Designing a nanobody against an archaeal peptidase domain protein

Our target is a peptidase S24/S26A/S26B/S26C domain-containing protein from Archaea.

Its sequence is: MDDHVHVRIRGHSMWPTYTDGQTVTFRLTKDASALTAGSVVLAQHPLKADVKVVKRIRHVEDDGRFFLEGDHPDPLGSEDSHNFGSVKPAAILAVADEDEA

The starting nanobody, numbered sequentially, is: QVQLVETGGGLVQPGGSLRLSCTASGFTVGNSVMNWVRQAPGKGLEWLSGINPGNGTTSYADSVKGRFTISRDNAKNTLYLQMNSLQPDDTAVYFCARIYVPRGLRGKPTYDYWGQGTQVTVSS

Modelled complex:
């Protein structure tokens, strides 16, 4: 059985998929290496140890790293892999449950 | 044919108010993710506010929260932006736009239709 975590969304980077203040259930993951493009993830910010981000995997790099991007059509103010680069699977903490979308 | 037409722009003094309208044809506003975006002279696009289909959950950029209110009238198939406490830096062309949202969590939402824009000028 996968453990779940409730994540309170802050900001607009995933709008309109998620709205500011929305609580979304994620499944904690031990091994993210099998994830594919399109999955919405909770990830550790690679450069800021106390910051976590909610983003979508835009694509998987040849070396298995994930390029993360917000859903908001306007990129202003969103920090994602354009800023901090693609992330290793170990940085992925949880994945959004497809059945709850 | 999908069409979005903005009206209600104009010249207003600082501190004033305007209400923008966006009338849609070819689709139902209440079934779509709708939003307002502006472009100030010489600047890029700035998202302002959005309203989701169904329950009508609204979202606002921090720069306009508390001053601007998005709403819709489904009977008139029209989206509104009530703008209060306007200041000179609110001067811009204001656009309404529809966002296509892929079903489930399958992909990133994208703008698919834009209005022509309406000019708002805030000046004394």
């Amino acid at each position: 059985m996968d453990d779940h975590v409730h994540v309170r969304i802050r900001g607009h980077s995933m709008w309109p998929t998620y709205t500011d203040g929305q609580t979304v259930t994620f499944r904690l993951t031990k091994d993210a290496s099998a994830l594919t493009a399109g999955s919405v993830v909770l990830a550790q910010h690679p450069l800021k140890a106390d910051v976590k981000v909610v983003k979508r995997i835009r694509h998987v790099e040849d070396d298995g790293r994930f390029f993360l991007e917000g859903d908001h059509p306007d990129p202003l103010g969103s920090e994602d892999s354009h800023n901090f680069g693609s992330v290793k699977p170990a940085a992925i903490l949880a994945v959004a449950d497809e059945d709850e979308a | 044919q999908v069409q979005l037409v903005e009206t209600g722009g104009g010249l207003v003094q600082p501190g004033g108010s305007l209400r923008l309208s966006c009338t849609a044809s070819g689709f139902t506003v209440g079934n779509s993710v709708m939003n307002w975006v502006r472009q100030a002279p010489g600047k890029g696009l700035e998202w302002l506010s959005g309203i989701n289909p169904g329950n009508g959950t609204t979202s606002y950029a921090d720069s306009v929260k508390g001053r601007f209110t998005i709403s819709r009238d489904n009977a008139k198939n029209t989206l509104y932006l009530q703008m209060n406490s306007l200041q000179p830096d609110d001067t811009a062309v204001y656009f309404c736009a529809r966002i296509y949202v892929p079903r489930g969590l399958r992909g990133k939402p994208t703008y698919d239709y834009w209005g022509q824009g309406t000019q708002v000028t805030v000046s004394s």

Every structure and every verdict on binding here comes from a computed prediction of the interface, with nothing measured.

We begin with two binder replacements: alanine in place of Gly50, which grazes the target's Trp15, and arginine in place of Lys108, which forms a salt bridge with target Glu69 and rests against Asp71. The pair is predicted to be severely damaging, and the binder cannot be placed reliably. Either larger residue might crowd the interface, but we cannot separate them.

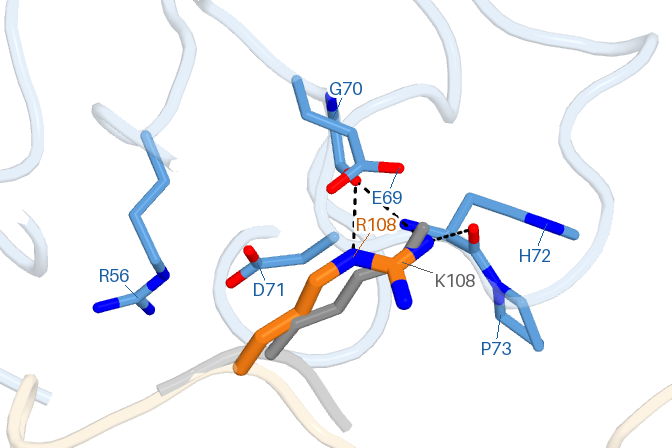
Arginine in place of Lys108 near target Glu69 and Asp71, with the old side chain gray, the new one orange and target residues blue. These views use one predicted model apiece and draw its polar contacts as dashes; only those that persist from model to model count as bonds in the text.

Next comes tyrosine in place of Asn35, a CDR1 residue lying against target Trp15. This is predicted to be tolerated, without gain, so we keep asparagine. The ring reaches target Trp15 and Pro73, but the binder shifts and its Val33 and Trp47 leave Trp15, perhaps cancelling the benefit.

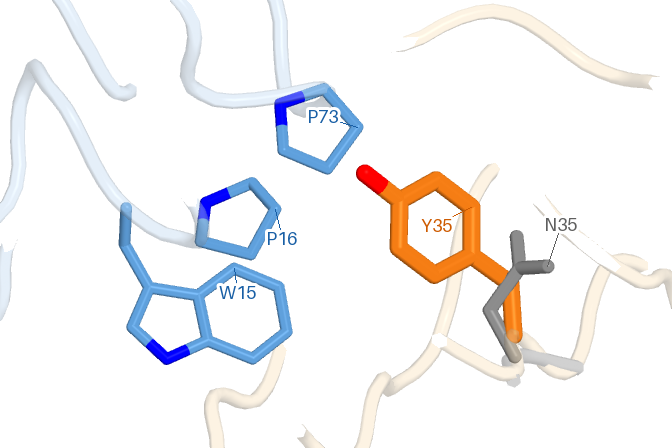
Tyrosine in place of Asn35, with target Trp15, Pro16 and Pro73.

Now take tyrosine in place of Gly50, beside target Trp15, together with histidine in place of Pro109, which sits on target Pro16 and Asp71. The calculation strongly disfavors this and finds no dependable arrangement. Added bulk or the loss of proline's rigidity could be responsible.

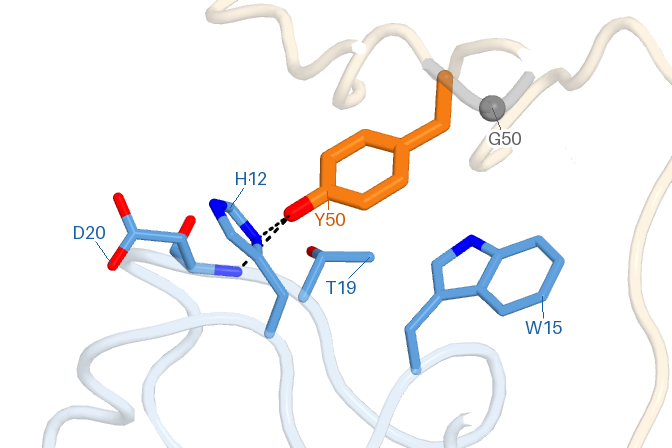
Tyrosine in place of Gly50, with target His12 and Trp15.

What about aspartate in place of Tyr111, whose ring in CDR3 leans on target Pro73? We get a large predicted loss and no trustworthy complex. A short, charged side chain is probably a poor substitute for a ring against proline.

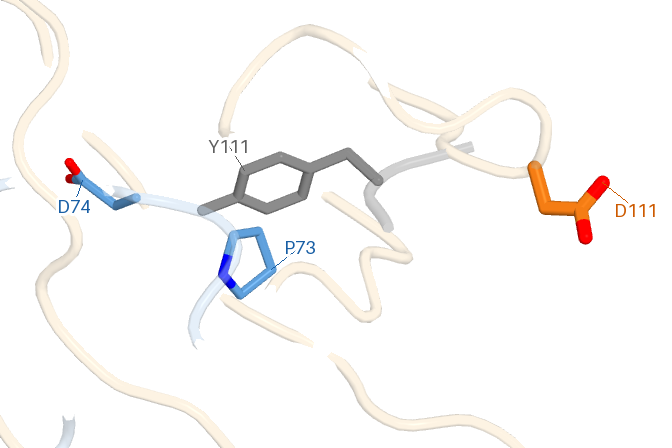
Aspartate in place of Tyr111, overlaid on the earlier pose with target Pro73 and Asp74.

Staying in CDR3, we have tyrosine in place of Val101, which only brushes target Pro16. This is expected to be a much weaker binder. Its position is uncertain, so a lack of room for the ring is only a guess.

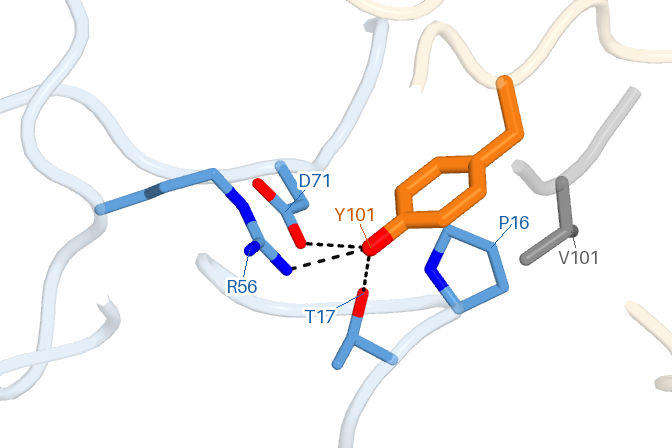
Tyrosine in place of Val101, with target Pro16, Arg56 and Asp71.

The next step puts tryptophan in place of Pro109, over target Pro16 and Asp71. It is expected to hurt badly, and no convincing complex emerges. As with histidine here, the inference is that compact proline suits the space or shapes the loop.

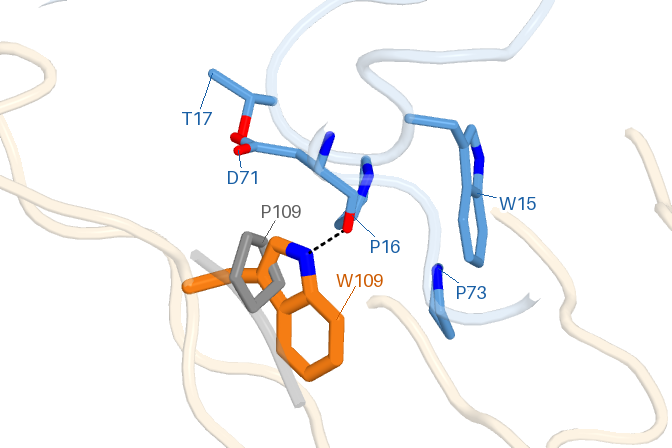
Tryptophan in place of Pro109, with target Pro16 and Asp71.

In CDR2, consider serine in place of Thr57, which rests on target Thr19. The result is a predicted loss. Serine, a methyl group smaller, hardly reaches Thr19. That lost packing may outweigh the new contacts of binder Ser59 with target His12 and Trp15, and of binder Arg106 with target Glu98.

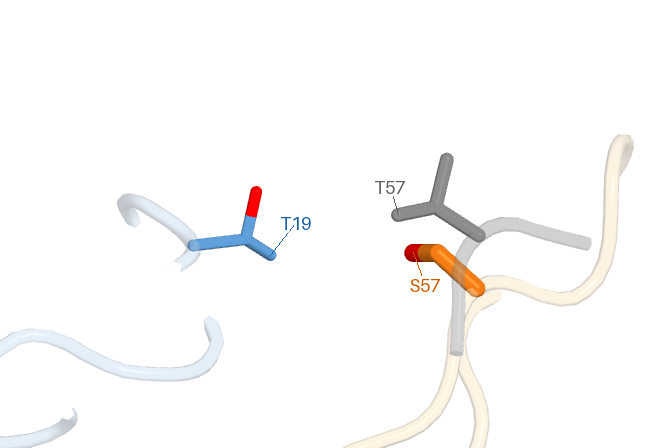
Serine in place of Thr57, with target Thr19.

Then comes tyrosine in place of Val33, a CDR1 residue nestled against target Trp15 and Pro16. It is disfavored by the calculation, with no reliable placement. A small hydrophobic side chain may fit beside those rings more easily.

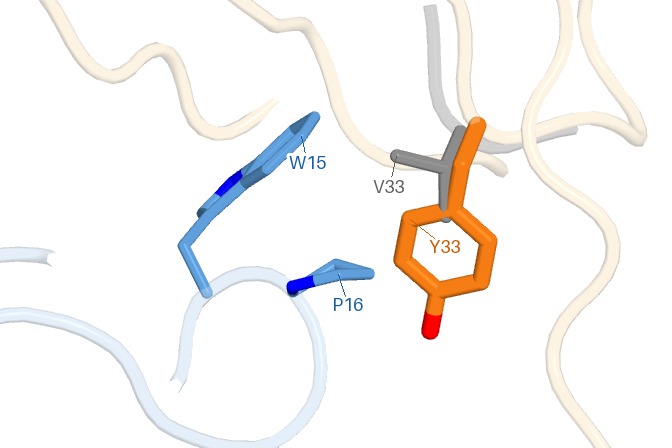
Tyrosine in place of Val33, with target Trp15 and Pro16.

Still on the starting sequence, we try arginine in place of Leu105, whose backbone in CDR3 hydrogen-bonds to target Arg56. This is predicted to be advantageous and becomes the working design. Arginine lies against target Gly38 and Arg56, despite the latter's like charge. The backbone of binder Gly107 now bonds to target Arg58, and binder Lys108 reaches target Pro73 and the His72 backbone, while binder Thr57 leaves target Thr19. The benefit plausibly comes from a better seated CDR3.

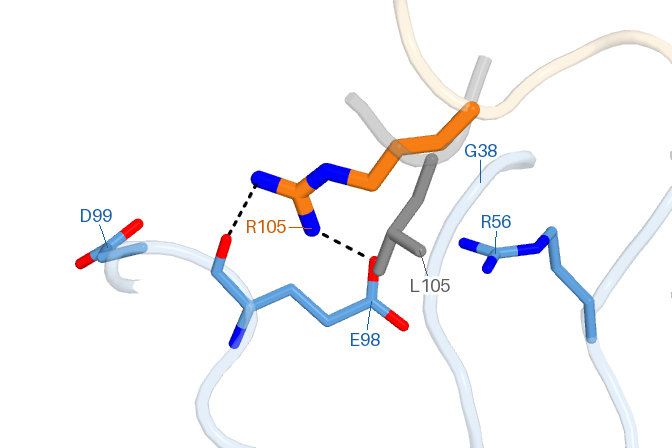
Arginine in place of Leu105, with target Gly38, Arg56 and Glu98.

Now we put phenylalanine in place of Tyr111, which in this design touches target Pro73 and Asp74 and hydrogen-bonds to the latter. The predicted loss is large. The ring keeps Pro73 but loses Asp74, and the binder shifts, taking its Trp47 and Tyr60 off target His12. Only a hydroxyl is missing, which suggests that its bond helps hold the binder's orientation.

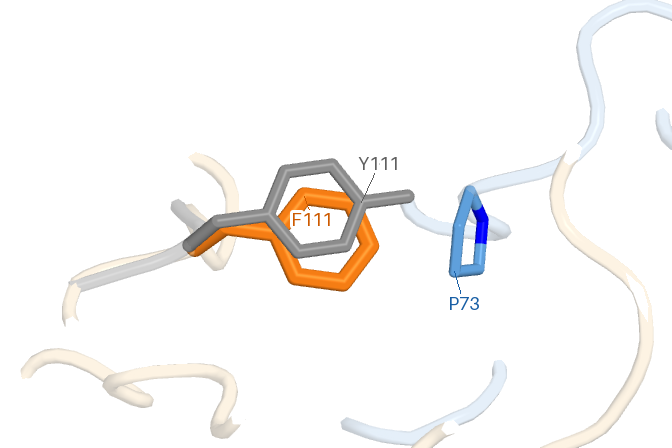
Phenylalanine in place of Tyr111, with target Pro73.

The following step pairs leucine in place of Asn52, which hydrogen-bonds from CDR2 to the backbone of target Pro16, with arginine in place of Gly104, which has no lasting target contact. This is expected to be a stronger binder, and both are carried forward. Leucine covers target Trp15 and Pro16, while Arg104 finds no steady partner. Binder Asn35 trades packing for a hydrogen bond to Trp15, binder Ser59 engages target His12 and Trp15, and binder Ile99 leaves Trp15. Hydrophobic packing by leucine is an appealing explanation, although neither replacement is tested alone.

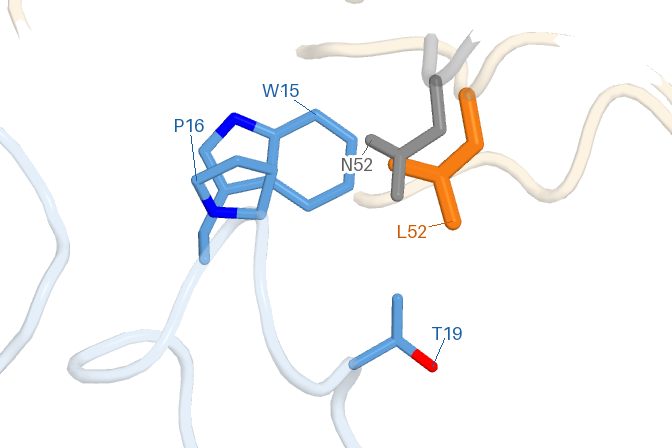
Leucine in place of Asn52, with target Trp15, Pro16 and Thr19.

Next is alanine in place of Gly107, at the fringe of target Arg58. The calculation favors it, so it joins the working design. Alanine itself still only skims Arg58, but the backbones of binder Arg105 and Arg106 now hydrogen-bond to that residue, and Arg106 meets target Ala37. Being less flexible than glycine, alanine may steady the loop.

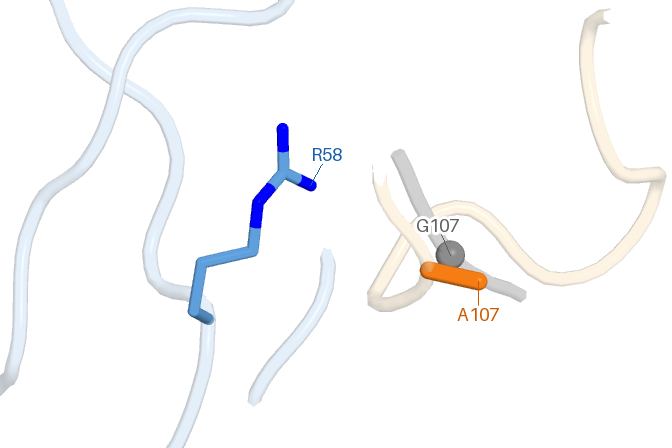
Alanine in place of Gly107, with target Arg58.

One position back, we try glutamine in place of Arg106, which touches target Ala37 and bonds through its backbone to target Arg58. This is predicted to be tolerated, ranking about level, and arginine stays. Glutamine makes the same contacts, so the charge seems dispensable.

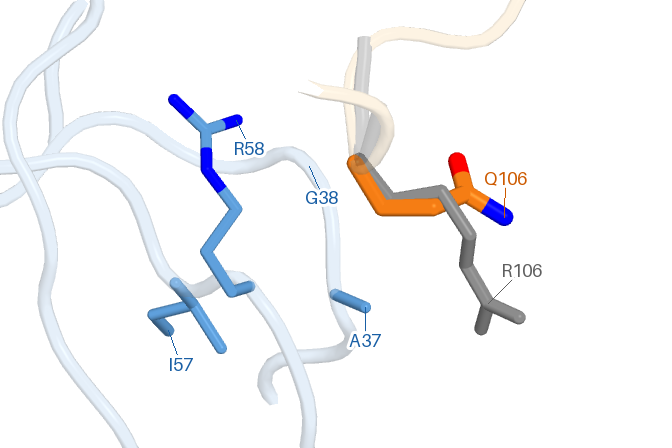
Glutamine in place of Arg106, with target Ala37 and Arg58.

Now consider methionine in place of Gly50, just within reach of target Trp15, plus tryptophan in place of Tyr111, the partner of target Pro73 and Asp74. Together they are expected to hurt greatly. Methionine contacts target Trp15, Pro16 and Pro73, but tryptophan loses Asp74 and the binder shifts, breaking the contacts its Val33 and Asn35 made with Trp15. Crowding at position 50, the missing hydroxyl, or both could explain it.

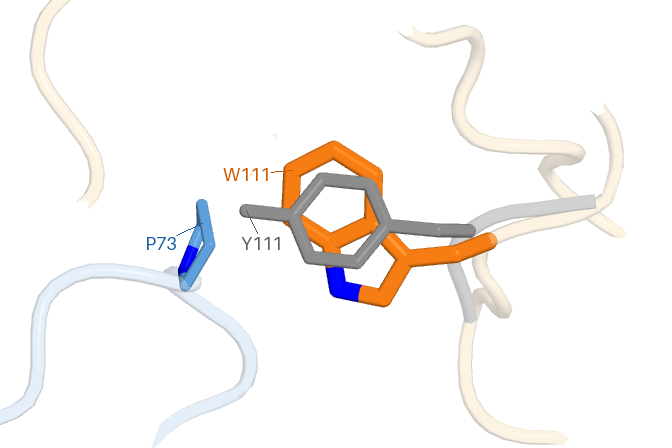
Tryptophan in place of Tyr111, with target Pro73.

We return to CDR1 with phenylalanine in place of Asn35, which now hydrogen-bonds to target Trp15. It is predicted to be very damaging. The ring touches target Trp15 and Pro73 but cannot make that bond, and binder Leu52 comes off target Trp15 and Pro16. Tyrosine may have been tolerated earlier because neither that bond nor the leucine was there to lose.

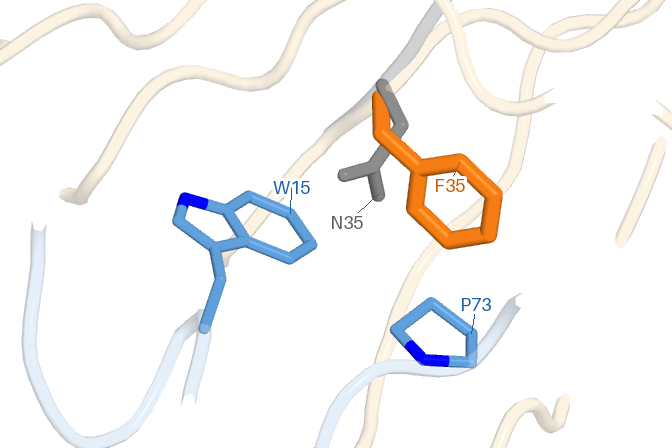
Phenylalanine in place of Asn35, with target Trp15 and Pro73.

Nearby, we put phenylalanine in place of Val33, still against target Trp15 and Pro16. A weaker binder is expected. The ring retains only Pro16, and with the tyrosine result this suggests that aromatics are too bulky here.

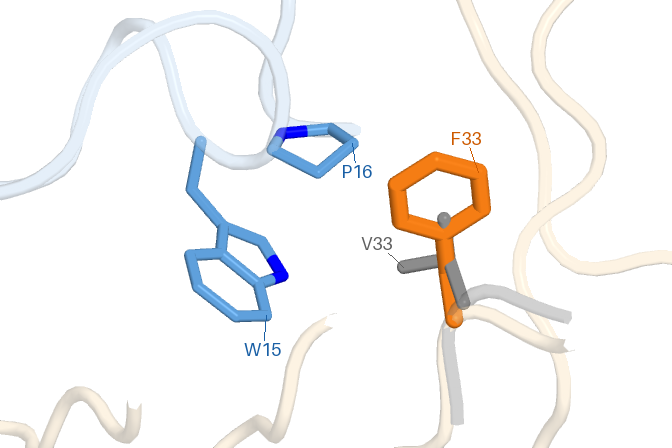
Phenylalanine in place of Val33, with target Trp15 and Pro16.

Another step combines glycine in place of Arg105 with glutamate in place of Tyr111. The arginine touches target Gly38, bonds through its backbone to Arg58 and forms a salt bridge with Glu98, while the tyrosine holds target Pro73 and Asp74. The pair is heavily disfavored by the calculation, leaving no credible placement. Glycine may loosen the loop and glutamate may repel Asp74, but their shares are unknown.

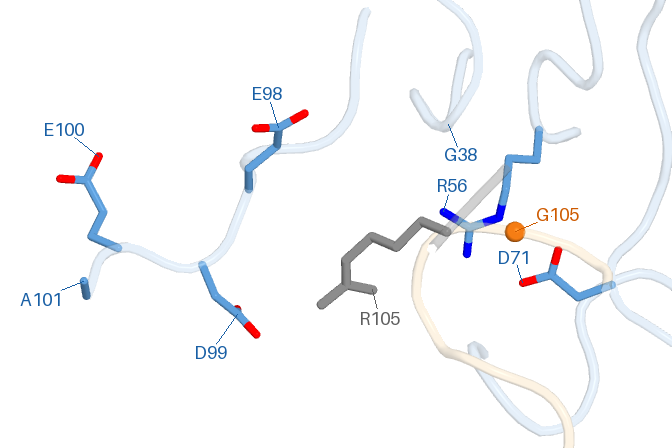
Glycine in place of Arg105, with target Gly38, Arg56 and Glu98.

Then we have aspartate in place of Lys108, which pairs with target Glu69, bonds to the His72 backbone and lies along Arg58 and Pro73. This brings a large predicted loss. Aspartate forms a salt bridge with Arg58 but sits close to the negative Glu69, and binder Arg105 loses its backbone bond to Arg58. The new pairing apparently cannot offset the repulsion and lost contacts.

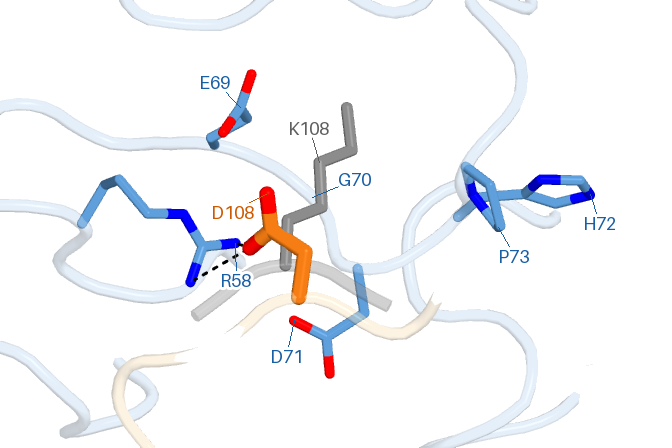
Aspartate in place of Lys108, with target Arg58, Glu69 and His72.

The best design therefore carries Leu52, Arg104, Arg105 and Ala107. Its interface is confidently modelled, and it is expected to be a much stronger binder than the start.

Its sequence is: QVQLVETGGGLVQPGGSLRLSCTASGFTVGNSVMNWVRQAPGKGLEWLSGILPGNGTTSYADSVKGRFTISRDNAKNTLYLQMNSLQPDDTAVYFCARIYVPRRRRAKPTYDYWGQGTQVTVSS

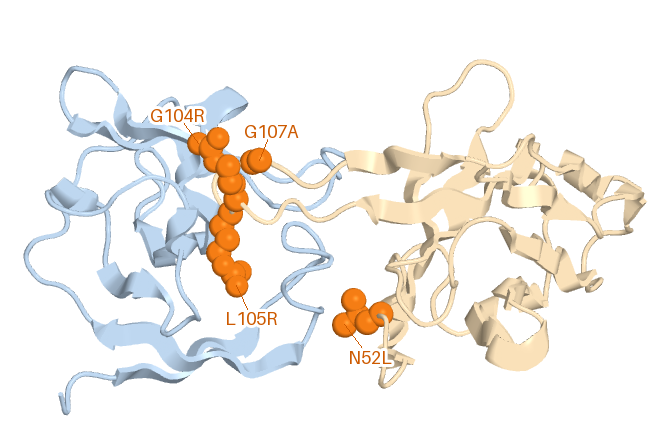
The final complex, with the target pale blue, the binder pale orange and side chains that differ from the start as orange spheres.

So what does this target want? Around its Trp15 and Pro16, the predictions favor modest hydrophobic side chains, the binder's Val33 and Leu52, with Asn35 supplying a hydrogen bond. Binder Trp47, Ser59 and the Tyr60 backbone hold target His12.

In CDR3, they favor Lys108 facing target Glu69, compact Pro109, and Tyr111 with both its ring for target Pro73 and its hydroxyl for Asp74. Binder Arg105 and Ala107 appear to seat the loop's backbone against target Arg58, while position 106 also accepts glutamine.

They argue against aromatics at binder positions 33, 101 and 109, phenylalanine at 35, and acidic residues at 108 or 111. Enlarging Gly50 also looks risky, though it is only ever tried alongside another replacement.